Designing an antibody against an antirepressor C-terminal domain

This site posed a problem of mixed chemistry. Its helices and loops placed arginines, lysines and histidines close to leucines, a valine and a tryptophan, so a binder had to accommodate positive charge and greasy surface side by side. The target was an antirepressor C-terminal domain-containing protein from Pseudomonadaceae.

Target sequence: MNRTIREAAQVLGLRESALRAHLRRTKAVNNDGSLAAKHVGGGHLFMDARSRWVEQRKQYSHYAVLMVTEAGIAWLAAQLGVTVTITKHKDAAA

Starting antibody Fv: VH: EVQLVESGAEVKKPGSSVKVSCKASGGTFSDYDTTWVRQAPGQGLEWVGGFSPILGLTNYAQKFQGRVTITADESTSTAYMELTSLTSEDTAVYYCARSITDGEWAFGPWGQGTLVTVSS VL: DIQLTQSPSSLSASVGDRVTITCQASQDIDDYLNWYQQKPGKAPNLLIYDASNLQTGVPSRFRGSGSGTDFTFTISSLQPEDIATYYCQQSQYWRATFGQGTRLEIK

Here is the predicted structure of the unmutated complex.
Amino acid sequence: MNRTIREAAQVLGLRESALRAHLRRTKAVNNDGSLAAKHVGGGHLFMDARSRWVEQRKQYSHYAVLMVTEAGIAWLAAQLGVTVTITKHKDAAA
Amino acid sequence: EVQLVESGAEVKKPGSSVKVSCKASGGTFSDYDTTWVRQAPGQGLEWVGGFSPILGLTNYAQKFQGRVTITADESTSTAYMELTSLTSEDTAVYYCARSITDGEWAFGPWGQGTLVTVSS
Amino acid sequence: DIQLTQSPSSLSASVGDRVTITCQASQDIDDYLNWYQQKPGKAPNLLIYDASNLQTGVPSRFRGSGSGTDFTFTISSLQPEDIATYYCQQSQYWRATFGQGTRLEIK
């Protein structure tokens, strides 16, 4: 199961801003929030290409969302020294 | 530039506790991770634990779990490490250190060290 | 736990020599490897962070390289003030681990 940074933070027991700060300080992401080149294809993080129709422009807008894999959750948990409990996605939000 | 100043040397009996302080000058306390590292005489460096204001977490090395408490007082820019149930194996110099801006858990400024001697 | 093994454990070299110290990690730590110098009676001092970045104020004769499991620290021209013990430290995990140290002496 792949997760957004918000979802990953919930599973790790962190605020989203804390997880993003951690990723910046460890240089897993560039200053603009994109995935650092050294982690491309590493199996923990990836950029998910997406598009959205923009009615004002009558065209698609293309963007990418930073995602965390199942292996990425375990990897981040080990880095931070936290225990992760994953039973169901919606239950992890508590 | 941040300077870390630790409390003075202490001589303790086995079974007692010690609380070492680490006062920071300059910078904000909440922007940096503080860590504690010890060094027994003639030995290498051993991580004791740390506190991250950004993560909102405190973490300890397994061997110290249950005996160490790391706290901070933001109003005085002072971190504390308390170690209980002391034995002679806890005789060491205890350092505080802070992370550098460009690296999490790369430790730039260090305190001068606090010698804790545990003898019966 | 990540184990870091430094080589050699000690060495003697002459002023002006090129000195090389290695650090091997028990698992891949990417470039999250730092180097410290500790002079007798003093606290450790950060020289290099994230394998190859020179800390502010550190002389350019100190260099680091490597990624994954194999890391190298080099002093290009040894100076008398470089007598110290050198430690590597991994920072991929919050629980820091240190190499056993390399004691450097001048002949």

Numbering runs sequentially along each chain. Antibody residues are marked heavy or light, and the rest belong to the target. All structures and binding outcomes were computed, and none was checked by experiment. Each variant was made from, and compared with, the best design so far, called the reference.

With heavy glutamate 104 to arginine, predicted binding came out far weaker than for the starting design. In the third heavy loop, the glutamate had formed a salt bridge with Arg25 and a hydrogen bond to His22. The variant had no reliable pose, plausibly because it set one positive charge against another.

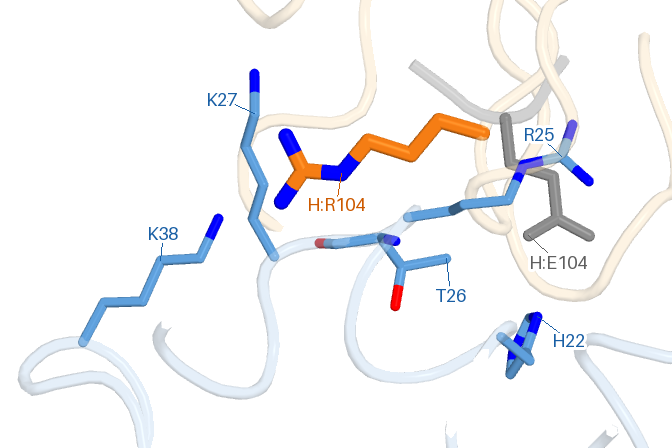
Heavy glutamate 104 to arginine, overlaid on the reference pose near His22 and Arg25, with the old side chain gray, the new one orange and target residues blue. In every panel, a dashed line is a polar contact in that particular model; the text goes by what most predictions agree on, which may be fewer bonds.

Heavy leucine 55 to valine likely made a much looser binder. The leucine, in the second heavy loop, had rested against Leu80. Valine is shorter and may not have reached it, though the variant's placement was too uncertain to tell.

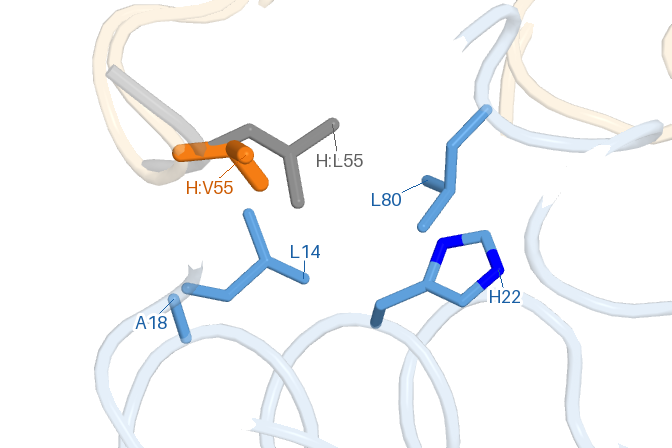
Heavy leucine 55 to valine, overlaid on the reference pose near Ala18 and Leu80.

Between the reference and heavy isoleucine 54 to tryptophan, the predicted better binder was the reference, by far. The isoleucine had lain against Arg25. No convincing complex emerged with tryptophan, whose double ring may have crowded the helix.

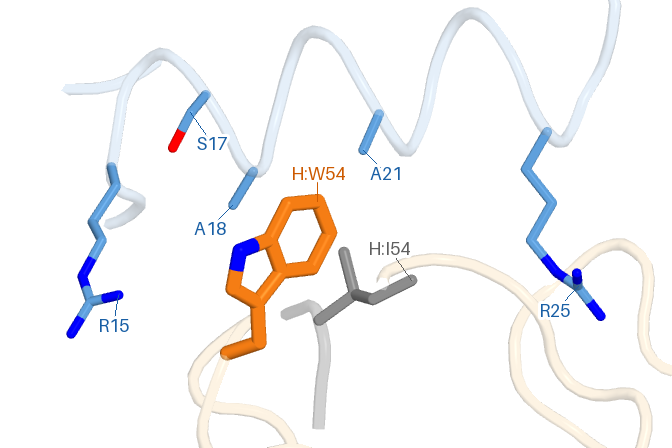
Heavy isoleucine 54 to tryptophan, with Arg15, Ala18 and Arg25.

After light tyrosine 93 to glutamate, the predicted affinity was higher, and this variant became the reference. Both side chains, in the third light loop, lay against Ala78 and Gln79. Elsewhere, heavy Glu104 gained a backbone hydrogen bond with Arg25, light Asp30 met His39 and light Tyr32 met Lys38, while heavy Ile54 and light Trp94 lost their packing on Arg25 and Leu80. The gain may have come from this resettling, or from adding negative charge opposite a basic site.

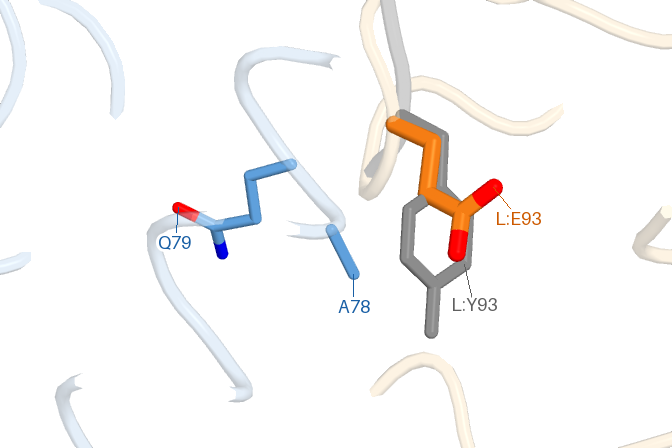
Light tyrosine 93 to glutamate, with Ala78 and Gln79.

With heavy glutamate 104 to methionine, modelled binding came out about equal, so glutamate stayed. Methionine gave up the salt bridge and hydrogen bonds and leaned on Thr26 and Gln79 instead. Packing could apparently replace the ion pair, suggesting that arginine's trouble had been more than the loss of an acid.

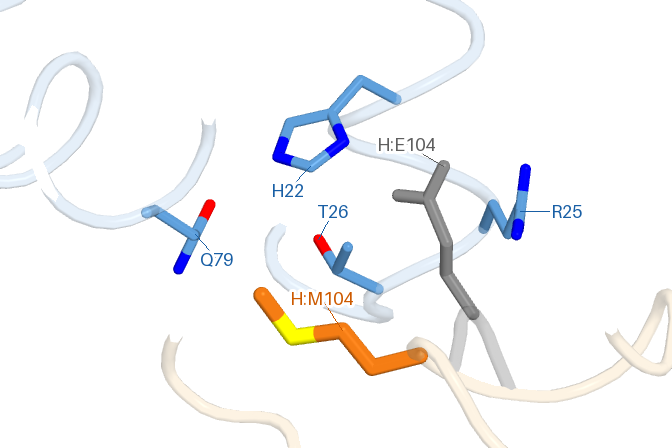
Heavy glutamate 104 to methionine, with His22, Arg25, Thr26 and Gln79.

Heavy leucine 55 to methionine was predicted to loosen binding greatly. The leucine now touched both Ala18 and Leu80, whereas the variant found no dependable pose. Since methionine is also greasy, leucine's branched shape probably mattered.

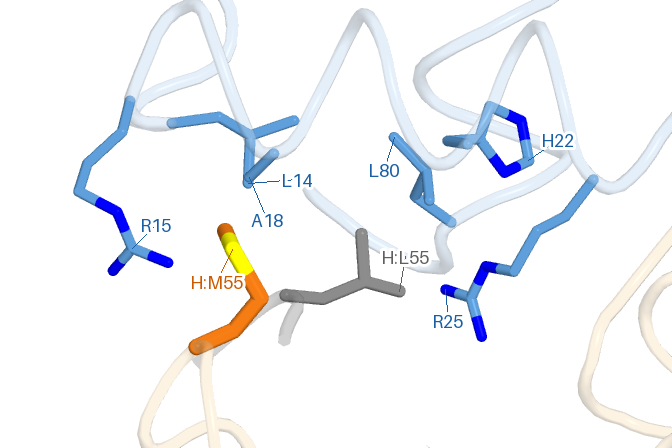
Heavy leucine 55 to methionine, overlaid on the reference pose near Ala18 and Leu80.

Between the reference and light aspartate 30 to valine, the predicted better binder was the variant, by a wide margin, and it became the new reference. In the first light loop, aspartate had touched His39 without forming a salt bridge. Valine covered both His39 and Lys38, and light Gln92 gained a backbone hydrogen bond to Gln79. An unpaired acid is costly to strip of water, so a small nonpolar group may have suited this spot better despite its basic neighbors.

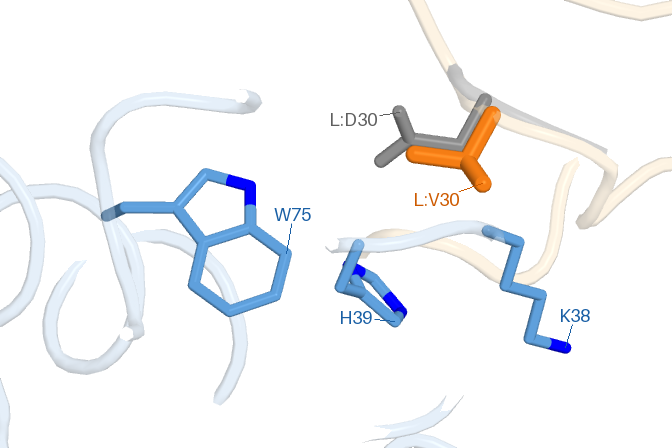
Light aspartate 30 to valine, with Lys38, His39 and Trp75.

After heavy glycine 103 to proline, the computed affinity was far lower. The glycine had only grazed Arg25 and Lys27, and the variant could not be placed reliably. Proline restricts the backbone and may have distorted the loop carrying heavy Glu104 and heavy Trp105.

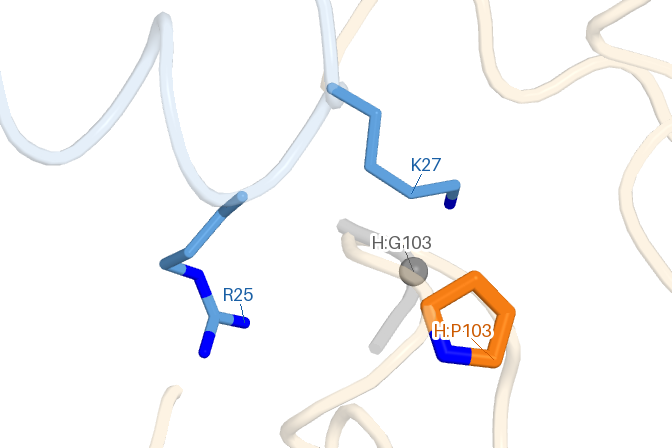
Heavy glycine 103 to proline, overlaid on the reference pose near Arg25 and Lys27.

With light tyrosine 32 to leucine, predicted binding came out much weaker. Tyrosine had hydrogen-bonded to His39 and the Thr26 backbone while packing against both residues and Lys38. Leucine, lacking the ring and hydroxyl, held no lasting contact, and the bond from light Gln92 to Gln79 disappeared too.

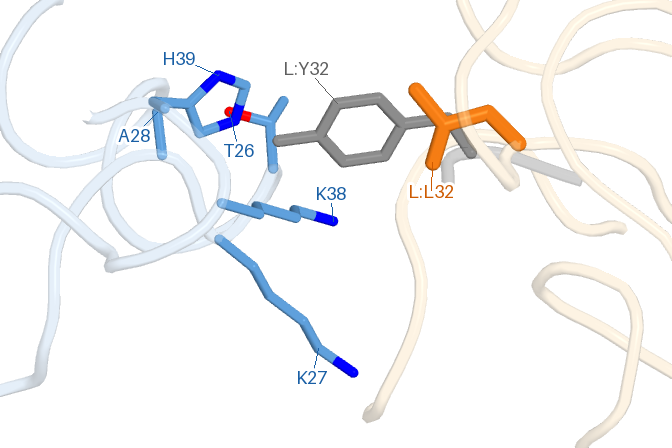
Light tyrosine 32 to leucine, with Thr26, Lys38 and His39.

Light glutamate 93 to lysine likely made a far looser binder. The glutamate had sat against Ala78 and Gln79, and lysine left the pose unresolved. Glutamate ranking above tyrosine, with lysine well behind, fitted a preference for negative charge, although no salt bridge had appeared here.

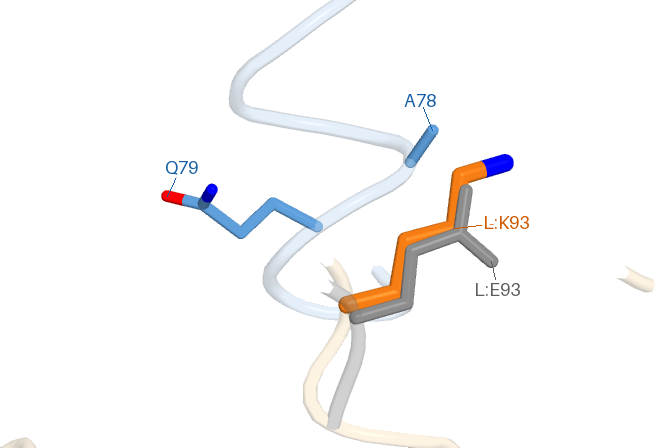
Light glutamate 93 to lysine, overlaid on the reference pose near Ala78 and Gln79.

Between the reference and light tyrosine 32 to phenylalanine, the predictions strongly preferred the reference. Phenylalanine kept the ring but yielded no trustworthy pose. Only the hydroxyl had been removed, which pointed to the importance of tyrosine's hydrogen bonding around Thr26 and His39.

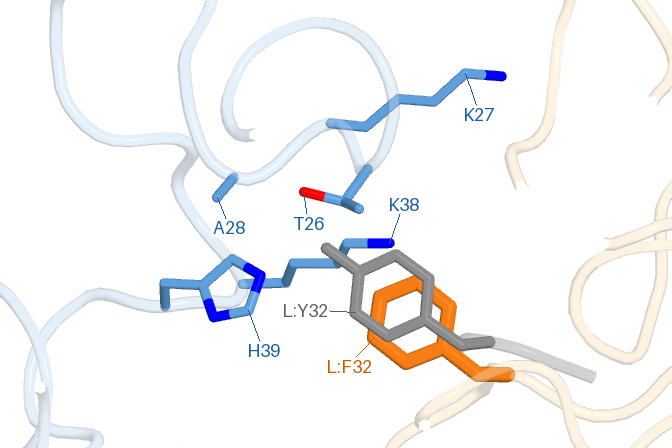
Light tyrosine 32 to phenylalanine, with Thr26, Lys38 and His39.

After heavy leucine 57 to tyrosine, the expected affinity was much lower. Leucine had nestled against Leu14 and Val82, but the antibody now adopted a different pose, with tyrosine on Val11 and Ile86. The ring was perhaps too broad for the original patch.

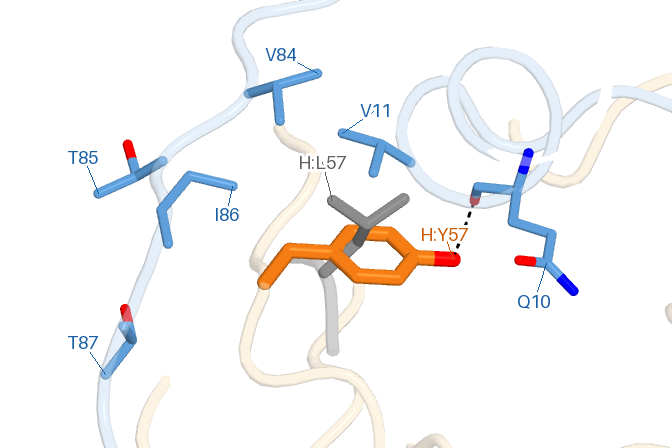
Heavy leucine 57 to tyrosine, with the old binder overlaid on the new pose near Val11 and Ile86.

With heavy isoleucine 100 to glutamate, modelled binding came out far weaker. Isoleucine had merely brushed Arg25, and the variant gave no credible pose despite offering that arginine an acid. The contacts did not explain this, though isoleucine may have supported its own loop.

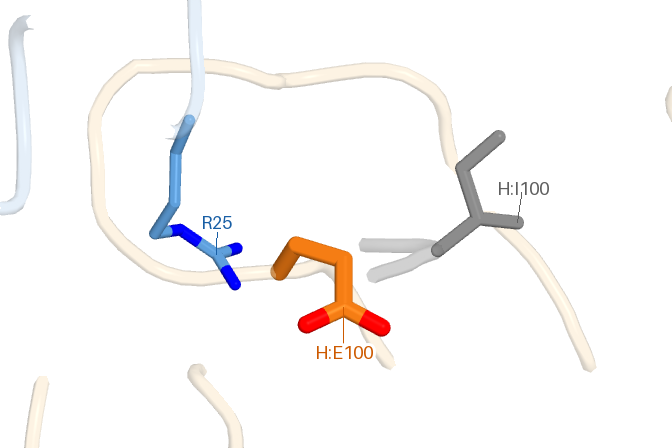
Heavy isoleucine 100 to glutamate, overlaid on the reference pose near Arg25.

Light valine 30 to histidine likely made the binder neither tighter nor looser, and valine was kept. Histidine retained His39 and exchanged Lys38 for Trp75, while heavy Asp102 gained a salt bridge with Lys27. The added contacts brought no clear benefit, and the position seemed to accept quite different uncharged side chains.

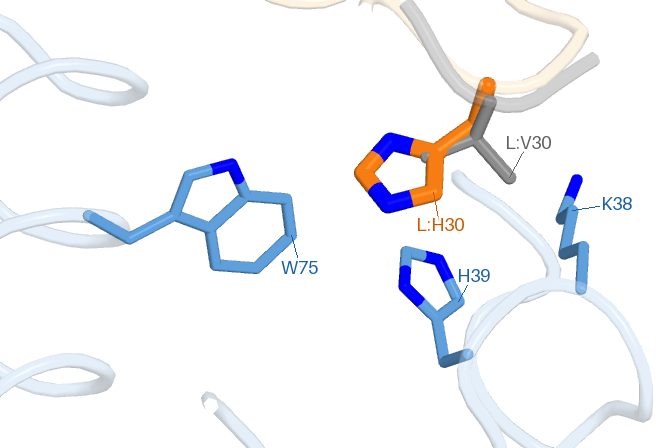
Light valine 30 to histidine, with Lys38, His39 and Trp75.

Between the reference and heavy leucine 55 to tryptophan, the reference was predicted to bind far better. Leucine's fit against Ala18 and Leu80 gave way to an uncertain pose. Shorter, unbranched and bulkier replacements had all fared badly, suggesting a closely fitted spot.

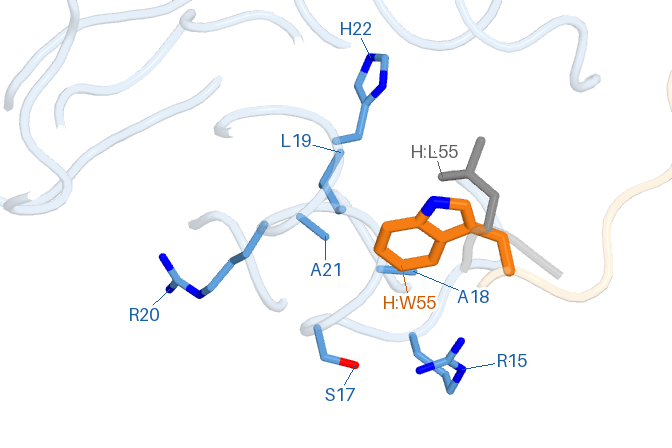
Heavy leucine 55 to tryptophan, overlaid on the reference pose near Ala18 and His22.

After light tryptophan 94 to leucine, the predicted affinity was far lower. Leucine preserved the backbone hydrogen bond with Gln79 and even added packing on Leu80. However, heavy Trp105 lost Leu80, heavy Leu57 moved from Leu14 to Leu80, and heavy Ile54 lost a backbone hydrogen bond to Arg15. The tryptophan may have been bracing the neighboring heavy loops.

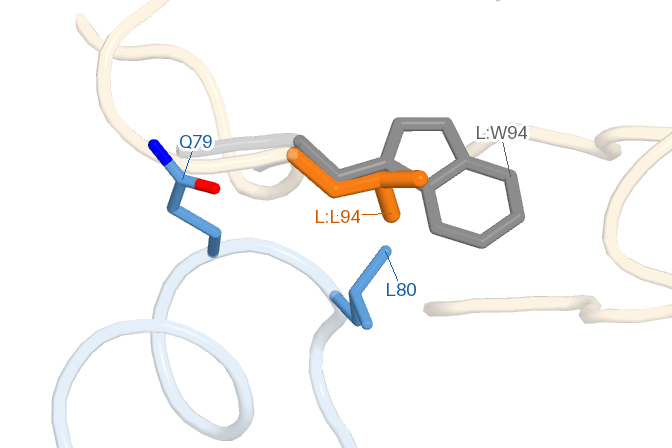
Light tryptophan 94 to leucine, with Gln79 and Leu80.

With heavy proline 53 to serine, computed binding came out stronger, and this variant became the reference. Proline had scarcely reached Arg15, and serine made no persistent target contact. Heavy Glu104 gained packing on Thr26 but lost its hydrogen bond to His22, and light Gln92 settled against Trp75. The benefit was presumably indirect, perhaps from a more pliable second heavy loop.

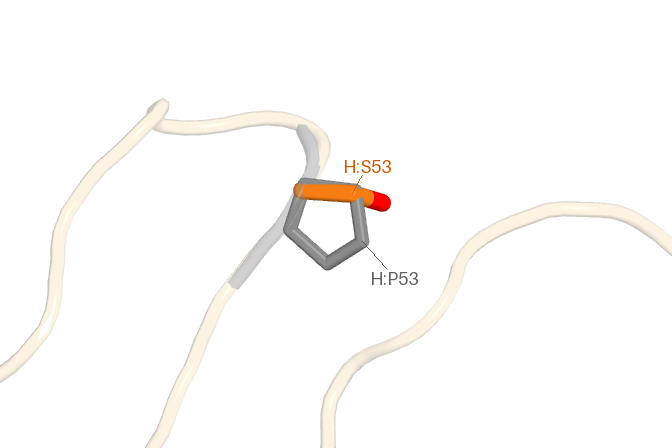
Heavy proline 53 to serine, with no target residue close enough to be drawn.

Heavy leucine 57 to lysine likely left binding about unchanged, so leucine remained. Lysine lay against the same Leu14 and Val82, probably using its hydrocarbon stem where tyrosine's ring had not fitted. Nearby, heavy Ile54 replaced heavy Leu55 on Ala18, and heavy Asn59 lost its hydrogen bond to the Leu80 backbone.

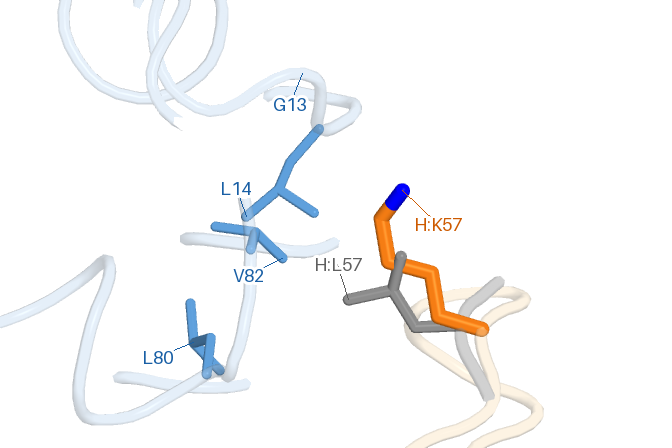
Heavy leucine 57 to lysine, with Leu14 and Val82.

The best design overall carried three mutations: light tyrosine 93 to glutamate, light aspartate 30 to valine and heavy proline 53 to serine. Its interface was modelled with confidence, and it was predicted to bind far better than the starting antibody.

Final sequence: VH: EVQLVESGAEVKKPGSSVKVSCKASGGTFSDYDTTWVRQAPGQGLEWVGGFSSILGLTNYAQKFQGRVTITADESTSTAYMELTSLTSEDTAVYYCARSITDGEWAFGPWGQGTLVTVSS VL: DIQLTQSPSSLSASVGDRVTITCQASQDIVDYLNWYQQKPGKAPNLLIYDASNLQTGVPSRFRGSGSGTDFTFTISSLQPEDIATYYCQQSQEWRATFGQGTRLEIK

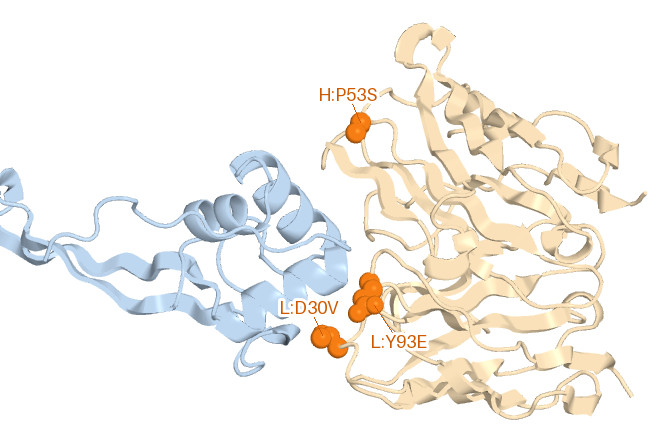
The final complex, with the target pale blue, the binder pale orange and side chains that differ from the start as orange spheres.

On the target's nonpolar surface, the predictions favored leucine at heavy 55 against Ala18 and Leu80, and a non-aromatic chain, leucine or lysine, at heavy 57 against Leu14 and Val82. Heavy Trp105 covered His22, Gln79 and Leu80, though it was never varied. The polar side called for tyrosine at light 32, hydroxyl included, and an uncharged residue such as valine or histidine at light 30. Glutamate or methionine suited heavy 104 beside the helix bearing Arg25, while light Asp31 and light Asp50, also unvaried, paired with Lys38 and Lys27.

Around these contacts, the predictions favored glutamate at light 93, tryptophan at light 94, serine at heavy 53, and retaining heavy Ile100 and heavy Gly103. They disfavored positive charge at heavy 104 or light 93, large rings at heavy 54, 55 or 57, proline at heavy 103, and acids at light 30 or heavy 100, even with basic target residues close by.